Side-chain changes in a minibinder against a Bacillaceae P-domain protein

The target is a proprotein convertase P-domain-containing protein from Bacillaceae, and this sequence may be just one domain of it: PTGPTGPTGPTGPTGACCCETTGTFSNPAPITINASPPAPTPASPYPSPIEVTGLCPSITKVTVTLTNMNHSFPGDIDILLVGPQGQTVILMSDAGAGNDINNVTLTFDDDAPAPLPQLGQIVSGTFKPSNYTGVDSDSFPPPAPVPPYGSTLSVFDGTNPNGTWKLFVADDATPDGGSIAGGWELTITAVKNLLTI

The starting design is a helical minibinder of 85 residues: MSDEEMKRRLKEIVAQLKKVVEHASPKDQRGYNRVLKDVDKMLDQPNPDFDLVKFALRDLVDTLEKKGIDVAKYMDNNLLDWLKQ

Computed backbone of the complex, before any changes:
């Protein structure tokens, strides 16, 4: 086409208007994993919130990082992620048995090569969401949503990421407790127009 | 092997492993019995994921052996060999 008619926006439509955004949003406040009866015992805070703003309206990828995890029986840790539109996914449940964890940082990513070990030692790394509760449902005290819960982070695909994300952590037995001492963060990639049929 | 025979064989392995787990510490038994309970329930589903079940049972056997429990002493060695192949 001929040169721009006005001084504004000579940038080509594709170069100027592509909407794919990636953002990382964090809540570094510690989460204390309580193990006081009755089980399941909510962590403190319950939930831990993250406000997400400024992203394109249609999610294509979510990862979650839990920083500096500590626990004397990690198989008791139950973790639920709730998006602003109400979708849910179990990040972790019944993984790691009684193999103590100290200062472990976990990233949950659907595209990771493996889930967390069910019976083995959990070490820092990137893993698929890992729910080993089997056919029984995990139980999270109010105000967490009731089951059923999703099993992959792709439950959020195509939804608007902006708003309050909530992490619910509970311990399903006594007396072993712990913490997520570095809090958590979300990394979200989203696009403008994910047209699905 | 048919899905029915696969299920029967895996359920027998579960039954024998429940007895093997009794040789572990109480803390370890709690984690190991969760696996066996979950596998048992999976095998009762209409369309079990046999590969997932086998993987979980192999992981349990490996874990028991790493903890010093001689699994071959307490269960049918033909079933154990079959599971490991």

Nothing here is measured in an experiment; the structures and binding effects are all computational predictions.

The site is built mostly from loops and has two chemical characters. One part is acidic, with target D76, D94, D100 and D172 accompanying the aromatic ring of F73. The binder meets it with basic residues from helix 2, namely K27, R30 and R34. The other part is hydrophobic and centres on target L119, which is touched by binder Y32 and V35 from helix 2 and by L60 and T63 from helix 3. Further along helix 2, binder D38 lies near the like charge of target D94, and binder K41 rests against target V135 while pairing with D136.

Each round makes a mutation in the best design so far, called the reference, and is judged against it.

1. The predicted outcome of G31A is a gain in binding to the target. The glycine, in helix 2, only grazes target F73 and L119, whereas the alanine sets its methyl group against target A97. That probably fills a small gap, and alanine's greater preference for a helix may also steady the segment that carries the basic residues. G31A is carried into the reference.

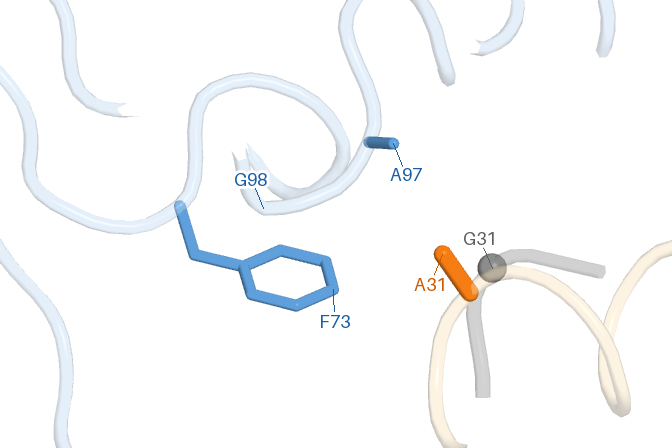
G31A with target F73, A97 and G98, showing the old side chain in gray, the new one in orange and target residues in blue. Throughout, dashed lines are the polar contacts of just the one model drawn; the description keeps to bonds found in a majority of the models.

2. T63F is predicted to be strongly detrimental to binding, relative to the reference. The threonine in helix 3 lies against target L119, and with phenylalanine in its place the binder cannot be placed reliably on the target. An aromatic ring is ordinarily a reasonable partner for leucine, so its shape may fit poorly here, but there are no dependable new contacts to confirm that. T63 stays.

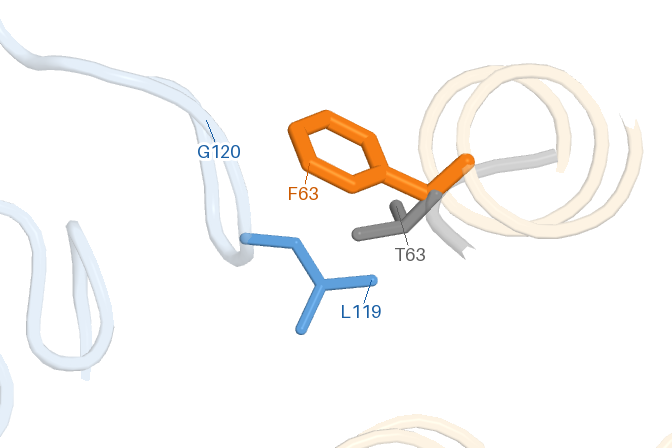
T63F with target L119 and G120.

3. Introduce Y32F and what you get is no real shift in computed binding. Both rings lean on target L119 from helix 2. The contact therefore seems to depend on the aromatic ring, with the tyrosine hydroxyl contributing little. The reference keeps Y32.

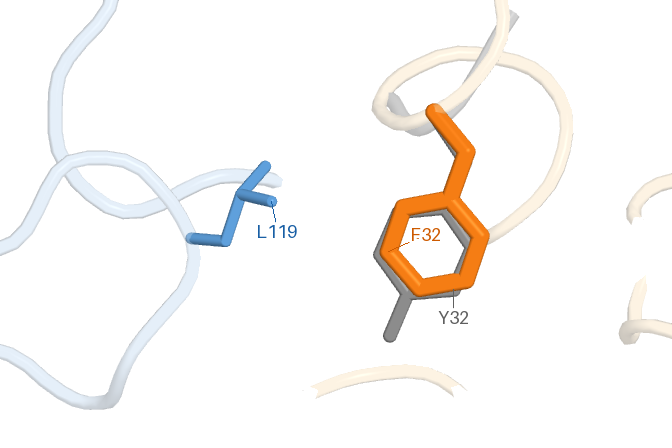
Y32F beside target L119.

4. According to the structural model, K27H decreases binding to the target. The lysine in helix 2 lies along target F73 and G98, hydrogen-bonds to the backbone of S72 and G98, and forms a salt bridge with D100. Histidine preserves the packing but loses those polar interactions. Being shorter and mostly uncharged, it is presumably a poor substitute for an amino group on a long, flexible chain. K27 is retained.

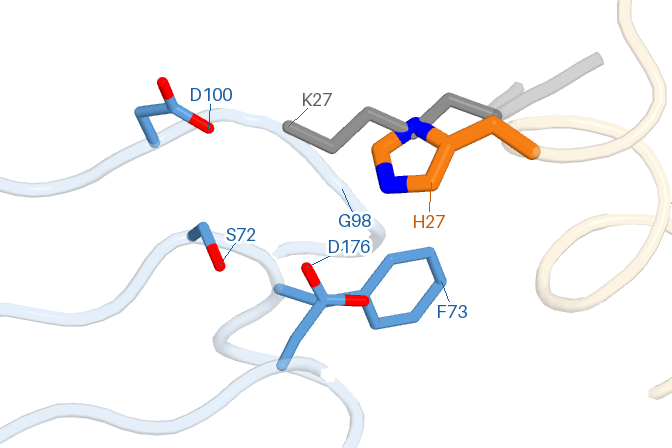
K27H among target S72, F73, G98, D100 and D176.

5. For engagement of the target, the computed outcome of A31R is a large loss. The alanine sits directly against target A97, while the arginine variant yields no trustworthy arrangement of the complex. Taken with round 1, this suggests a space that accepts a methyl group but cannot house a long, charged side chain, even with acidic residues nearby. A31 stays.

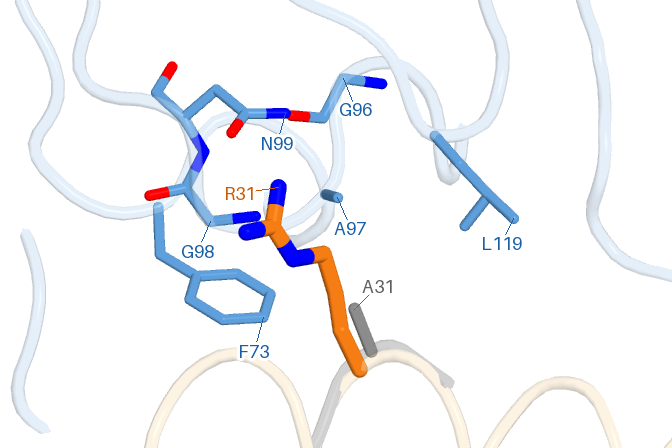
A31R laid onto the earlier design's pose, with target F73, G96, A97, G98, N99 and L119.

6. After R34Y, the binder is predicted to hold the target far more loosely than the reference does. From helix 2, the arginine forms salt bridges with target D76, D94 and D172 and a hydrogen bond to the backbone of G75. Tyrosine finds no lasting partner, and the binder shifts, pulling its K27 away from target S72, F73 and G98. New contacts, from binder V35 and D38 to target Q118 and from binder L52 to target P115, do not compensate. The arginine probably anchors the helix in a cluster of carboxylates that a neutral ring cannot satisfy, and it is kept.

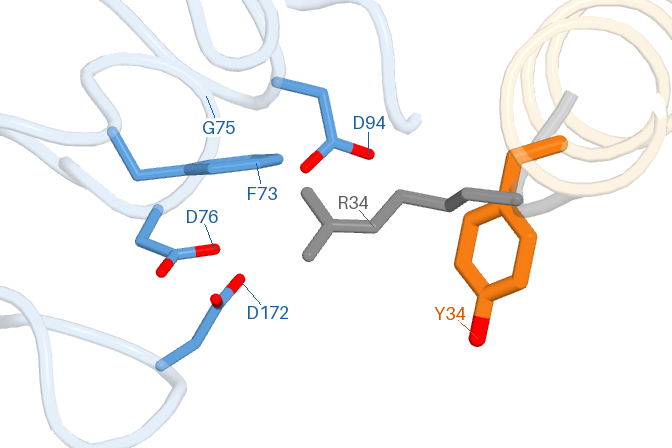
R34Y with target F73, G75, D76, D94 and D172.

7. The modelled outcome of R30N is no real change in binding. This helix 2 arginine lies against target F73 and, in the current reference, pairs with D76 and D176. Asparagine makes no persistent contact, and the binder moves, again separating its K27 from target S72, F73 and G98. In exchange, binder V35 and D38 engage target Q118, and binder K41 hydrogen-bonds to the backbone of target T133. These gains may offset the losses, so the even result need not mean that the arginine is idle. The reference keeps R30.

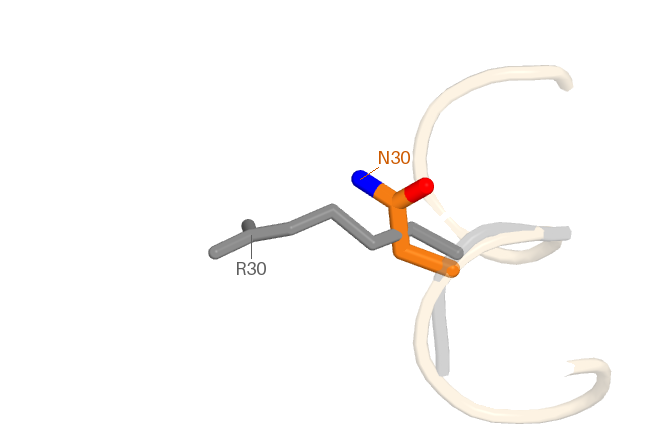
R30N with the old binder laid onto the new pose and no target residue close enough to draw.

8. Relative to the reference, L60Q is expected to be highly detrimental to binding. The leucine in helix 3 makes a hydrophobic contact with target L119, and with glutamine no convincing bound structure emerges. A polar amide is probably costly to bury among the nonpolar groups around L119, and it could also disturb the packing between the binder's own helices. L60 stays.

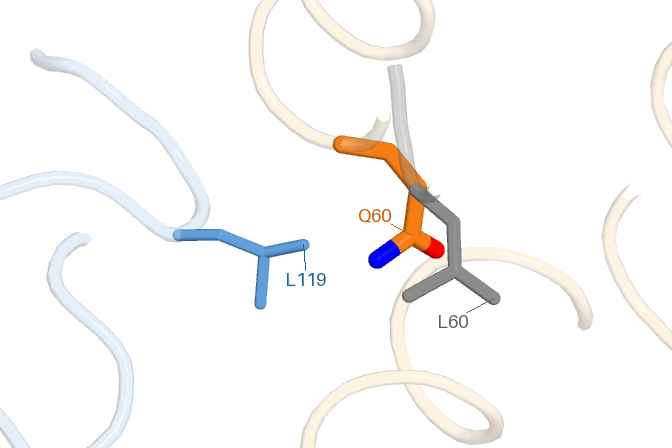
L60Q beside target L119.

9. Introduce T63I and you get a steep decline in predicted binding. Isoleucine touches target L119 just as threonine does, so the contacts do not explain the loss. The threonine's small size or its hydroxyl may matter, and either would be consistent with round 2. The reference is unchanged.

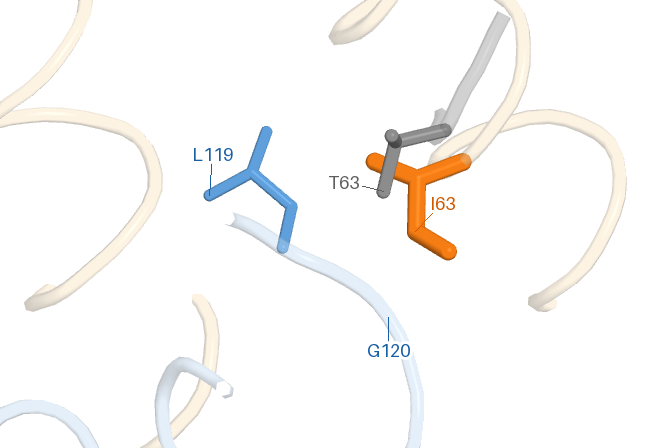
T63I with target L119 and G120.

10. In the structural model, A56K increases binding to the target. The alanine in helix 3 has no regular contact with the target, while the longer lysine just reaches target Q118 and Y132. Its amino group may find useful polar company at this edge of the site, although such light contact is only a partial explanation. A56K joins G31A in the reference.

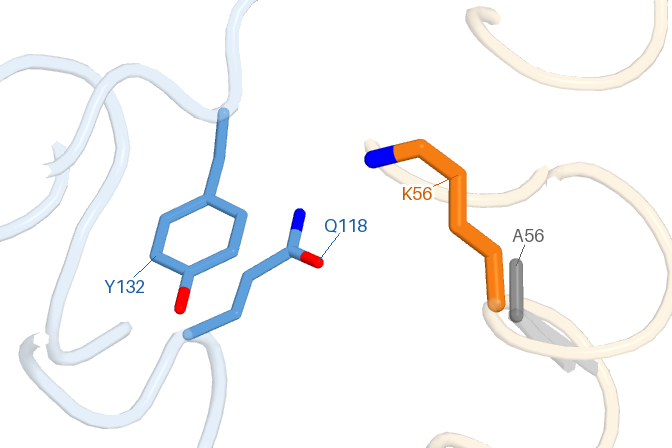
A56K with target Q118 and Y132.

11. The predicted outcome of R30I for target engagement is a large loss. The arginine's contacts with target F73, D76 and D176 disappear, and isoleucine forms no stable replacements. The binder shifts so that its F55 meets target A114 and P117 and its D59 meets P117, while its K27 leaves target S72, F73 and G98. Since asparagine is tolerated here, loss of the charge alone cannot account for the result. Both substitutions move the binder, and the arrangement reached with isoleucine appears to compensate much less well. R30 stays.

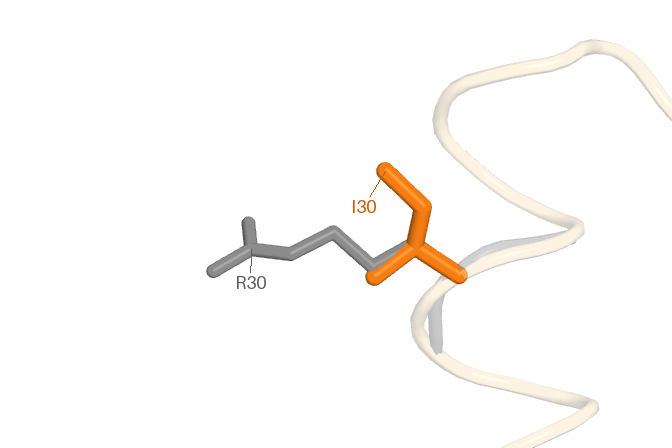
R30I with the old binder laid onto the new pose, where no target residue is near enough to show.

12. After V35F, the binder is predicted to grip the target more tightly than the reference does. In the reference, this helix 2 valine touches only target L119, whereas phenylalanine spans both Q118 and L119. Elsewhere, binder K67 gains a hydrogen bond to target N99. The broader ring probably covers more of the target loop, and the new hydrogen bond may contribute too. V35F is carried forward with G31A and A56K.

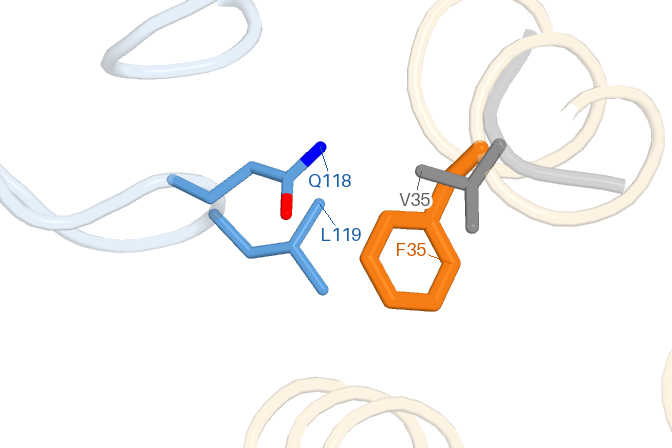
V35F with target Q118 and L119.

13. The computed outcome of E12Q is essentially no change in binding. The position is in helix 1, and neither glutamate nor glutamine keeps any contact with the target. Removing a charge away from the interface apparently matters little, and E12 remains.

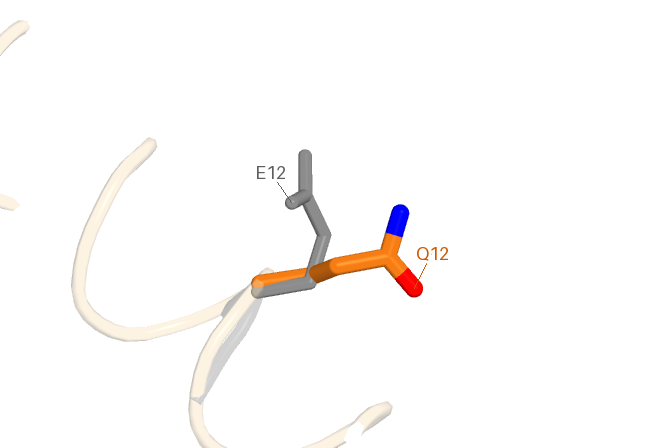
E12Q, with no target residue close enough to draw.

14. K84R is predicted to be neutral for binding, relative to the reference. Neither side chain engages the target from this position in helix 4, and the exchange preserves the positive charge, so there is presumably little for the target to sense. The mutation is not carried forward.

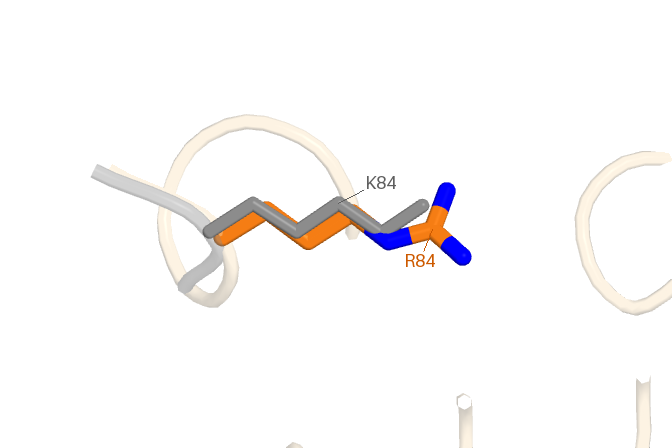
K84R, with no target residue near enough to appear.

15. Introduce D59L and the result is no appreciable shift in modelled binding. The aspartate in helix 3 only brushes target L119, and leucine makes fuller contact with it. The contacts do not explain why this better chemical match brings no gain, though L119 may already be adequately covered by other binder residues. D59 stays.

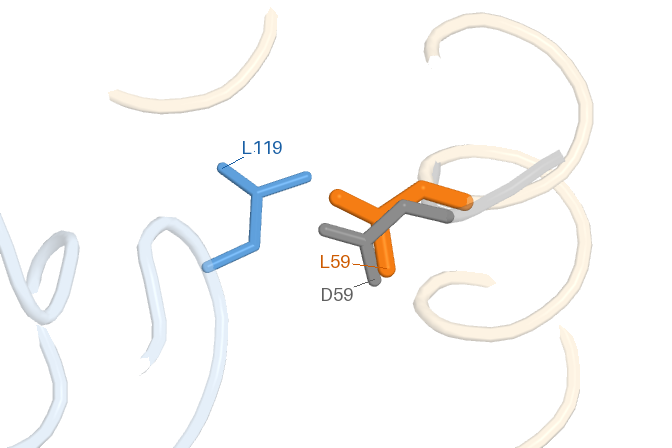
D59L beside target L119.

16. According to the structural model, T63Y weakens binding to the target. Tyrosine keeps the threonine's contact with target L119 and extends to G120, so the added contact does not translate into a better design. The penalty is milder than those of phenylalanine and isoleucine, though these were tried on an earlier reference. All of the replacements are larger than threonine, which suggests limited room, but size alone does not explain their order. T63 is retained.

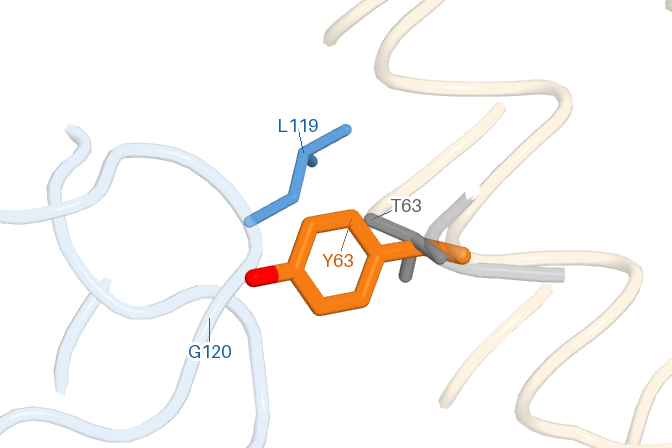
T63Y with target L119 and G120.

The best design overall is G31A+V35F+A56K, which has a confidently modelled interface and is predicted to bind far better than the start. Its sequence is: MSDEEMKRRLKEIVAQLKKVVEHASPKDQRAYNRFLKDVDKMLDQPNPDFDLVKFKLRDLVDTLEKKGIDVAKYMDNNLLDWLKQ

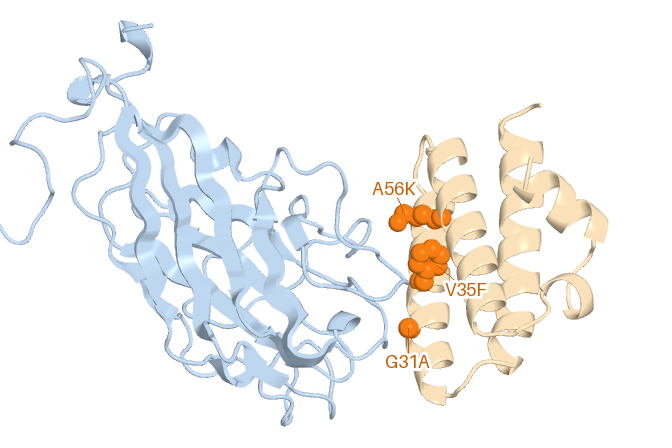
The whole final complex, with the target in pale blue, the binder in pale orange and the side chains of G31A+V35F+A56K as orange spheres.

Against the acidic part of this target, the predictions favor long, positively charged side chains on helix 2. In the final model, binder K27 pairs with target D100 and reaches the backbone of S72 and G98, binder R30 pairs with target D76 and D176, and binder R34 pairs with target D76 and D94. Histidine at 27 and especially tyrosine at 34 are disfavored. Position 30 tolerates asparagine but not isoleucine, and of the residues tried only arginine preserves the pose. Amid these charges, binder position 31 does best with alanine, which fits against target F73 and A97, where glycine seems to offer too little and arginine far too much.

Around target L119, the predictions favor a hydrophobic surface of a particular shape: either tyrosine or phenylalanine at binder position 32, phenylalanine at 35, leucine at 60 and the small threonine at 63. At the rim they favor lysine at 56, which hydrogen-bonds to target Q118 in the final model. Leucine at 59 and the conservative changes at the noncontacting positions 12 and 84 bring no predicted benefit. The changes the predictions most clearly argue against are a neutral ring in place of R34, isoleucine at 30, a polar amide in place of L60, and bulky side chains at 31 or 63.